# Changes to a minibinder against a short-chain dehydrogenase/reductase

The target was an oxidoreductase of the short-chain dehydrogenase/reductase family from Pseudomonadota.

Target sequence (possibly one domain of the protein): MLMTVMGRDSSASYYGELAGVRALITGLSPTCGVDIARKFADHRARLVVHADAISPEMDAITTVLAERASEVKLFTDACRDTESAVRFAQTAVQAYGSLDVVINLVDISEDEMAAHSDMADVEDLVAEKLTMPVHVTRIVANRMRLTLNEGMVLNVLKLPAPRTYAQAAMAGIARQALAAVTRGEAQQWAPQGIRVNAVAPTTTVVDEFTPPTSEPDIAALALYLATKPARSLTGQVFDAAGMARRGC

Starting minibinder sequence: MSDYEELEEIIEEIVENLKNGDKESAVEKLNELAEKLTELGLIEEGDKLYNVAAKLVKEEGIDEEEAIQIAFGFAAFITFMKYVKELQKQ

Structure prediction before any mutation:
Amino acid sequence: MLMTVMGRDSSASYYGELAGVRALITGLSPTCGVDIARKFADHRARLVVHADAISPEMDAITTVLAERASEVKLFTDACRDTESAVRFAQTAVQAYGSLDVVINLVDISEDEMAAHSDMADVEDLVAEKLTMPVHVTRIVANRMRLTLNEGMVLNVLKLPAPRTYAQAAMAGIARQALAAVTRGEAQQWAPQGIRVNAVAPTTTVVDEFTPPTSEPDIAALALYLATKPARSLTGQVFDAAGMARRGC
Amino acid sequence: MSDYEELEEIIEEIVENLKNGDKESAVEKLNELAEKLTELGLIEEGDKLYNVAAKLVKEEGIDEEEAIQIAFGFAAFITFMKYVKELQKQ
Repeated sequence: MLMTVMGRDSSASYYGELAGVRALITGLSPTCGVDIARKFADHRARLVVHADAISPEMDAITTVLAERASEVKLFTDACRDTESAVRFAQTAVQAYGSLDVVINLVDISEDEMAAHSDMADVEDLVAEKLTMPVHVTRIVANRMRLTLNEGMVLNVLKLPAPRTYAQAAMAGIARQALAAVTRGEAQQWAPQGIRVNAVAPTTTVVDEFTPPTSEPDIAALALYLATKPARSLTGQVFDAAGMARRGC
Repeated sequence: MSDYEELEEIIEEIVENLKNGDKESAVEKLNELAEKLTELGLIEEGDKLYNVAAKLVKEEGIDEEEAIQIAFGFAAFITFMKYVKELQKQ
């Protein structure tokens, strides 16, 4: 009977092939992406992490990641313009020679979704949220191409649960923008074996009984998308609500 | 003028008409924006705008302030698409 060997391993979603994977996670914060970073660290990935701010919470998170990951490099420079975002991306791709996985976290708060008074406010928000992901994707994917690496980019959009028709409509617009970028980048990079996918939240009005999007489930999806069995998945926008835990 | 600049101009007109209380003109421009997005292959985006225009006319859960918020959402979408297209030229 071999029950003792098989029965002790409760980590059924552990992907051994991800040990040593070189993963970049941008937009990490105490409220966004910690479960994703931890799952890759648990897999002994080599991490590059970009966070917008230094804080005691980020220091604690980085300490936990360093205990689990093969290696962690933390960057906290503000990357709100093209020059700084490009400089960061160039530094990040050289940290481990190249990269295998990029996870771009785009977190839009309720206040940031609030109505704006003119087009300049809209342009500022777009630049604030997209400058780093767009430049990181372009530079990292080009590095993968030049080093003949296959790779995966995952764009994760996090929005507050919509409580009004206007909020649900704006969530839908944000999802469609992400879908367009994801499909365009996937088509551009597919010839080089570089996959680009996205995760986006629900776009319908939620009530008090609608469960929130589960970040651990997004992390499980990110891990799977990084594996070789997922290498045919590109240009997809996954619904975070569809990844909710069982028992709904 | 580029397709994106034309769309932005229409959005500014929608917002101006809504702020001035000219709901009829805003609805006409919402439908015009929807049509142009559809012509660019953005079918779902166009359909959402036709729905916004219809709800605004019927006063069914969307007032002028909410319509302005949605119009700025489309401005963000268009700005995003311009930004991506510009990067693809590099």

All structures and outcomes here came from computed predictions of the interface, not from measurements.

Trial 1. With K55→H/I70→V made in the starting binder, predicted affinity stayed about the same. The starting design could not be placed reliably on the target. In the variant, H55 in helix 3 grazed target Y165, and V70 in helix 4 rested on target A166 and A169. These contacts brought no clear benefit, so the starting design remained the parent, the design on which the next changes were made.

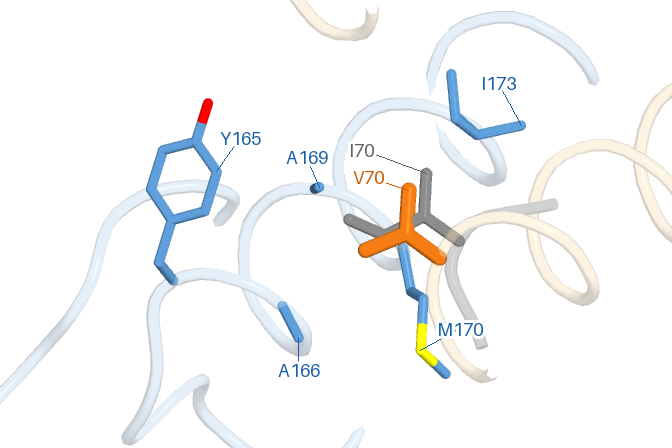
Binder change I70→V, with the old side chain in gray, the new one in orange, and target residues including Y165, A166 and A169 in blue. Here and below, any dashes link polar atoms that lie close in one sampled model; a bond that most other predictions lack is treated as absent in the text.

Trial 2. The effect of G73→I/F74→Y on predicted binding was strongly positive. Where the parent had no settled pose, helix 4 now laid I73 against target H116, A166, A169, M170 and I173, and Y74 against target A169 and I173. Alanines leave room on a helix surface, and isoleucine probably filled nonpolar space that glycine could not, although the two changes were not tested separately. This variant became the parent.

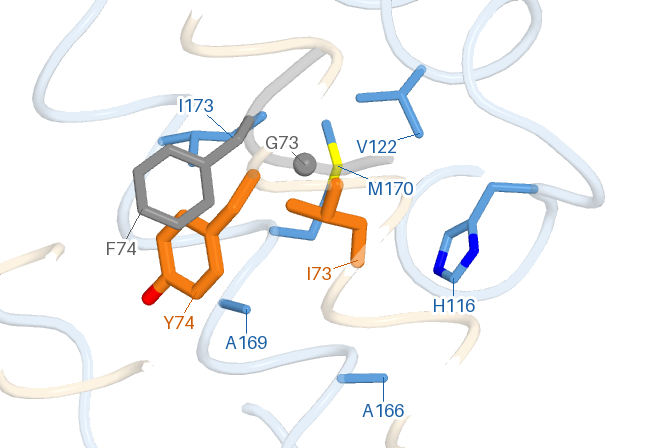
Binder changes G73→I/F74→Y beside target H116, A166, A169, M170 and I173.

Trial 3. Once I73→G/F77→L was made, the modelled interaction was severely undermined. In the parent, I73 covered the patch around target A169 and M170, while F77, a turn further along helix 4, lay on target I173, Q176 and A177. Shrinking both side chains left no reliable pose, plausibly because too much buried nonpolar surface was removed. The parent was kept.

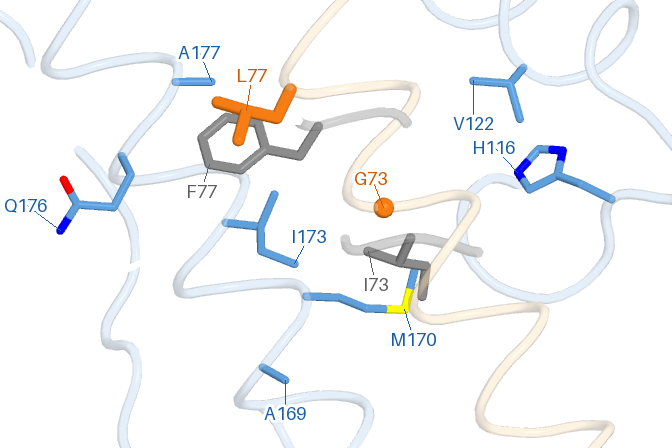
Binder changes I73→G/F77→L with target A169, M170, I173, Q176 and A177.

Trial 4. Adding E66→Y/Y74→L to the binder was predicted to make binding far weaker. Early in helix 4, E66 had leaned on target Y165 and A166 and hydrogen-bonded to their backbone, while Y74 had touched target A169 and I173. The variant had no dependable placement. A carboxylate suits the exposed backbone NH groups at the start of a target helix, so its loss may have mattered, as may the loss of the ring at position 74. Neither change was retained.

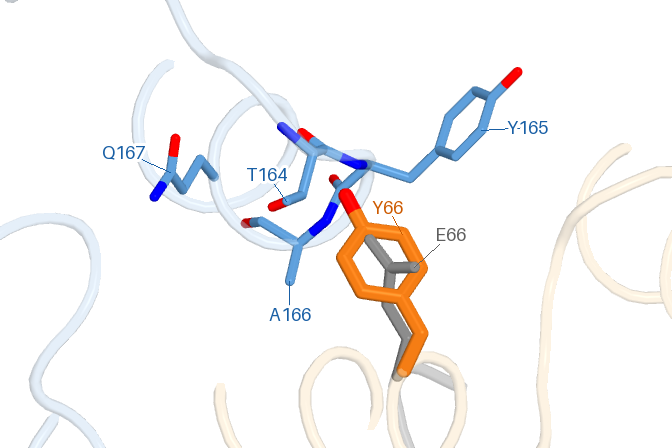
Binder change E66→Y, with the variant laid onto the parent's pose, near target T164, Y165, A166 and Q167.

Trial 5. Swapping in Q69→L/I73→Y gave a much weaker predicted binder. In helix 4, position 69 moved its contact from target H116 to A166. Y73 hydrogen-bonded to the backbone of target M113 and reached V122, but gave up isoleucine's contacts with target A169 and I173. Binder Y4 also left target E123. The tyrosine may have been too long to sit where isoleucine had, and the parent stayed as it was.

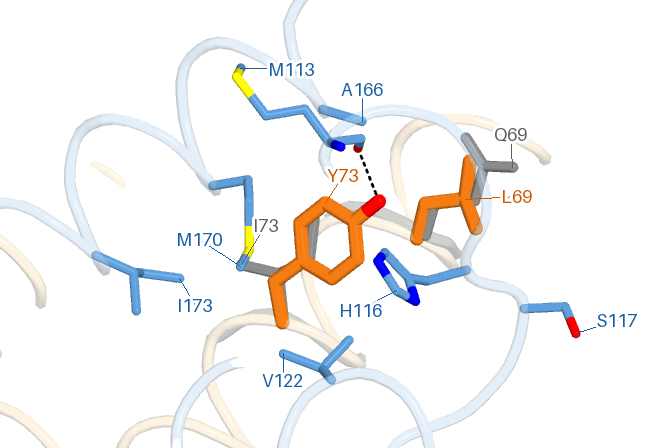
Binder changes Q69→L/I73→Y among target M113, H116, V122, A166, M170 and I173.

Trial 6. With I73→V/A75→V in helix 4, computed affinity fell sharply. V73 still touched target A169, M170 and I173 and added V122, but no longer reached H116 or A166. V75 met target M119 just as alanine had, and binder T79 gained a contact with target E123. A shorter reach at position 73 or the lower helix propensity of valine relative to alanine could have contributed, but the contacts did not explain so large a drop. Both changes were discarded.

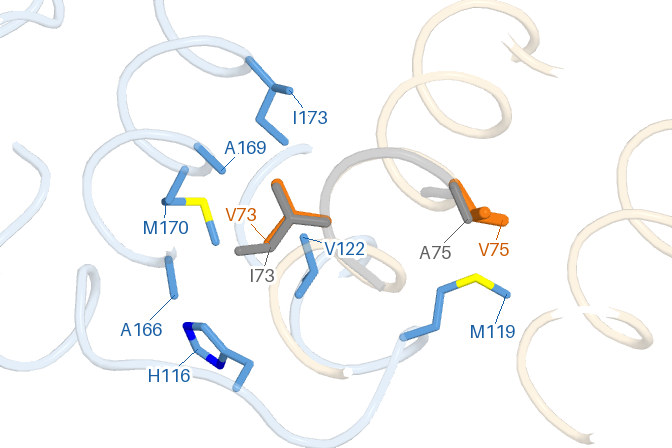
Binder changes I73→V/A75→V with target H116, M119, V122, A166, M170 and I173.

Trial 7. The predicted effect of A76→W/Q88→L on binding was strongly negative. A76, midway along helix 4, had nestled against target M119, V122 and E123, and Q88, near the helix's end, had hydrogen-bonded to the backbone of target A180. The variant found no convincing pose. Tryptophan may have overfilled a space suited to a methyl group, though leucine also removed a side chain able to hydrogen-bond. The parent was unchanged.

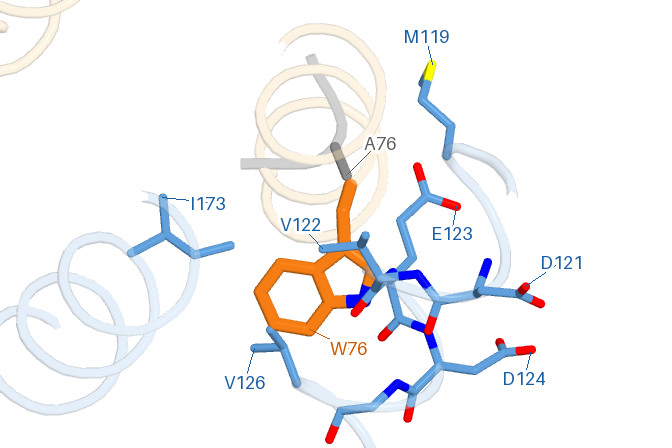
Binder change A76→W, with the variant overlaid on the parent's pose, near target M119, V122, E123 and V126.

Trial 8. Once E45→D/F72→K was made, the computed interaction was greatly weakened. E45 in helix 3 had hydrogen-bonded to target Q176, and F72 in helix 4 had rested on the target loop at S117 and D118. The variant could not be positioned with confidence, even though lysine might have been expected to suit the acidic D118. The shorter reach of aspartate, the missing ring or both could have been responsible. Neither change was carried forward.

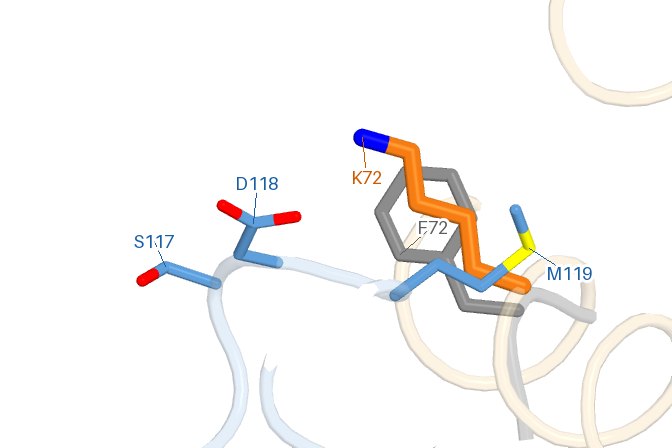
Binder change F72→K beside target S117, D118 and M119.

Trial 9. Adding I62→V/F72→Y was predicted to make binding tighter. V62, in a binder loop, kept isoleucine's contact with target Y165, while the ring at position 72 shifted from target S117 and D118 to D118 and M119. Elsewhere, binder L42 met target Q176, binder F80 met target V181, and binder K48 hydrogen-bonded to the backbone of target A168. Binder Y4 lost target M119 and E123, and binder Y74 lost target A169. Such scattered differences suggested that the binder had resettled, with neither change clearly responsible. This variant became the parent.

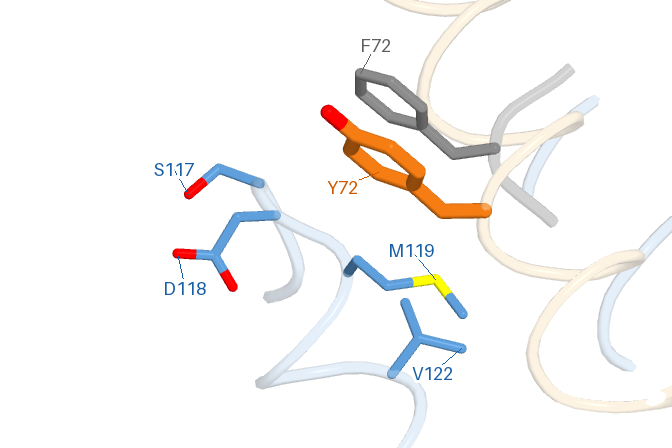
Binder change F72→Y beside target S117, D118, M119 and V122.

Trial 10. Swapping in E44→D/I73→G left a far weaker binder in the prediction. E44 in helix 3 had only brushed target T203, whereas I73 had been seated among target V122, A166, A169, M170 and I173. As in trial 3, a variant with glycine at position 73 had no trustworthy pose. That made the lost isoleucine the likelier cause, although the change was again not isolated. The parent was kept.

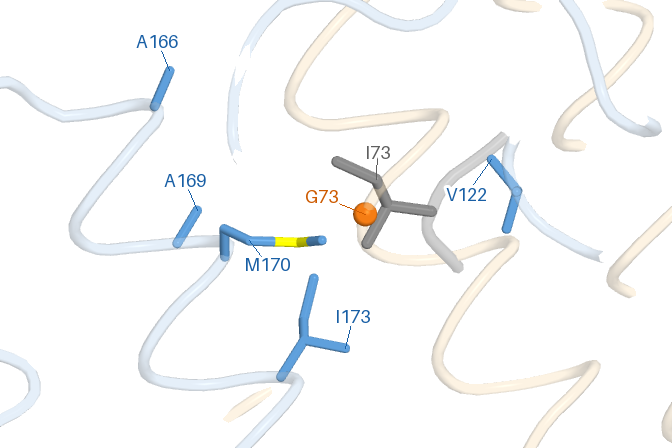
Binder change I73→G with target V122, A166, A169, M170 and I173.

Trial 11. Where E45→K/A76→Y was made, predicted affinity dropped steeply. Binder E45 had lain against target G172 and Q176, and binder A76 against target V122 and E123. No reliable pose remained. The result fitted the idea of limited room at position 76, but the charge reversal at position 45 offered another explanation. Both changes were dropped.

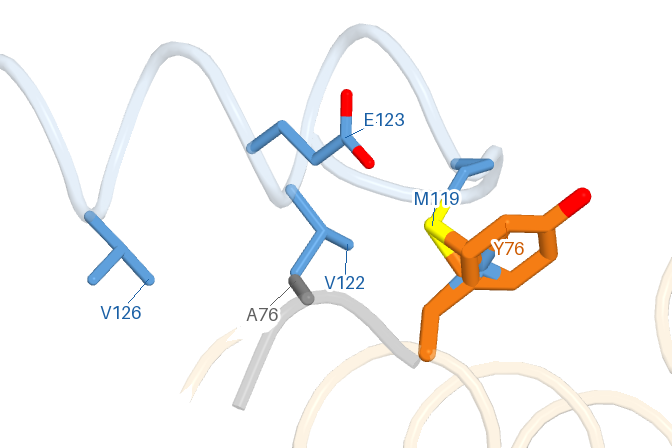
Binder change A76→Y near target M119, V122, E123 and V126.

Trial 12. The effect of K48→F on modelled binding was positive. This helix 3 position traded a hydrogen bond to the backbone of target A168 for packing against target Y165, A168 and A169, while binder Q90 lost its hydrogen bond to target R138. Because it was made alone, this change could be credited with the gain. Covering an aromatic ring and small nonpolar side chains was probably worth more than hydrogen bonds for which water could compete. The variant became the parent.

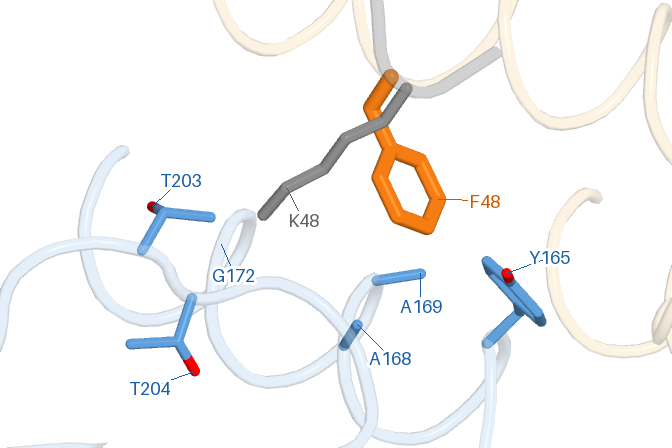
Binder change K48→F with target Y165, A168, A169 and G172.

Trial 13. Once G61→V/A76→F was made, the predicted interaction was badly undermined. V61, in a binder loop, pressed on target Y165, which glycine had only skimmed. F76 kept target V122, left E123, and reached V126, M170 and I173. Further along helix 4, however, F80 lost target V126, Y83 lost its hydrogen bond to target H135, and L87 lost target R138. The ring may have wedged that end of the helix away, though a cost from replacing the loop glycine could not be excluded. The parent was retained.

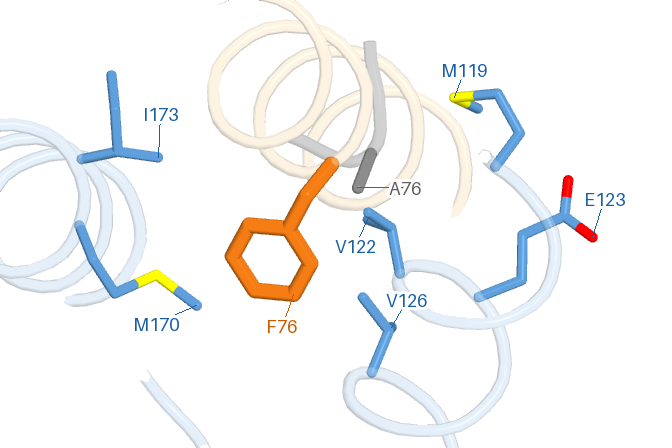
Binder change A76→F among target V122, E123, V126, M170 and I173.

Trial 14. Adding Q88→R was predicted to leave binding essentially no different. In this parent, Q88 near the end of helix 4 had no persistent contact with the target, and arginine only just reached target G184. The position probably lay too near the rim of the interface to contribute much. The change was not kept.

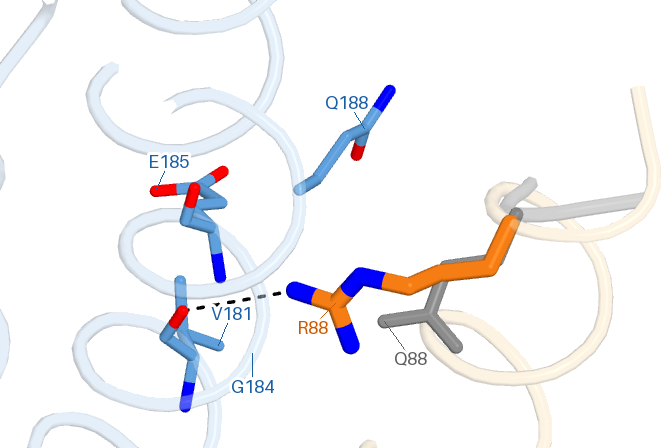
Binder change Q88→R near target V181, G184, E185 and Q188.

Trial 15. Swapping in V15→I/Q88→R gave a binder predicted to be about as good as the parent. Neither original residue had a consistent contact with the target. I15 in helix 1 grazed target M119, and R88 touched target G184 and hydrogen-bonded to the backbone of target V181. Binder Q69, Y72 and A76 also picked up target A115, V122 and V126, respectively. The added contacts did not translate into a clear gain, and the parent stood.

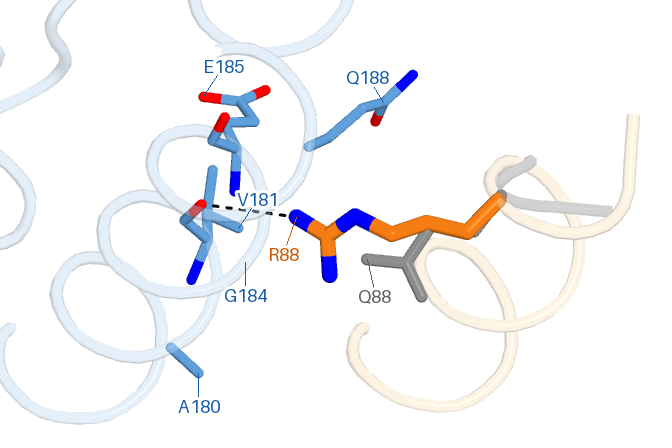
Binder change Q88→R with target A180, V181, G184, E185 and Q188.

The best design overall came from trial 12 and carried K48→F/I62→V/F72→Y/G73→I/F74→Y. It had a confidently modelled interface and was predicted to bind far better than the starting design.

Final sequence: MSDYEELEEIIEEIVENLKNGDKESAVEKLNELAEKLTELGLIEEGDFLYNVAAKLVKEEGVDEEEAIQIAYIYAAFITFMKYVKELQKQ

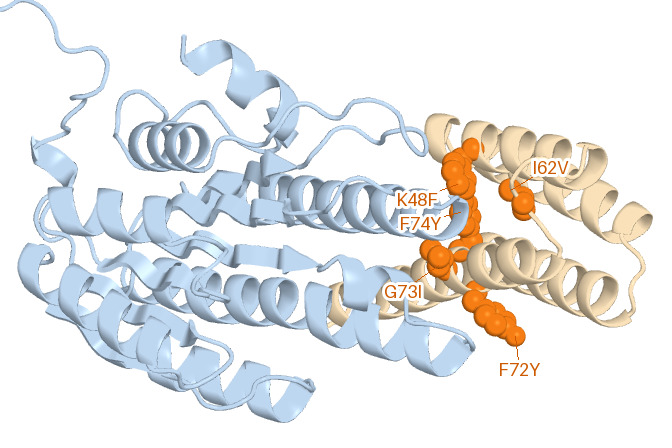
The whole final complex, with the target in pale blue, the binder in pale orange, and the side chains that differ from the start as orange spheres.

Against this target, the predictions favored a largely nonpolar face on binder helix 4. At its center, I73 covered target A166, A169, M170 and I173, with Y74 alongside on target I173. Binder F77 and F80 extended the face across target A177, V126, L130, V134 and V181, and binder M81, V84 and L87 continued it. Aromatic side chains suited both flanks, with F48 over target Y165, A168 and A169, and Y72 on target D118 and M119. Position 76 appeared to need a small residue such as alanine against target V122 and E123.

Polar contacts framed this face in the favored model. Binder E66 hydrogen-bonded to target T164 and the backbone of Y165 and A166, binder Y83 hydrogen-bonded to target T82 and H135, and binder E45 lay against target Q176.

The predictions disfavored variants with glycine, valine or tyrosine at binder position 73, an aromatic ring at 76, lysine at 72, or the replacements tried for E45, E66, Y74 and F77. Each of these came with a second change, so the individual costs remained inferences. Extra contacts at the rim, around position 88, brought no clear predicted benefit. The favored binder covered the target's nonpolar patches with side chains sized to fit them.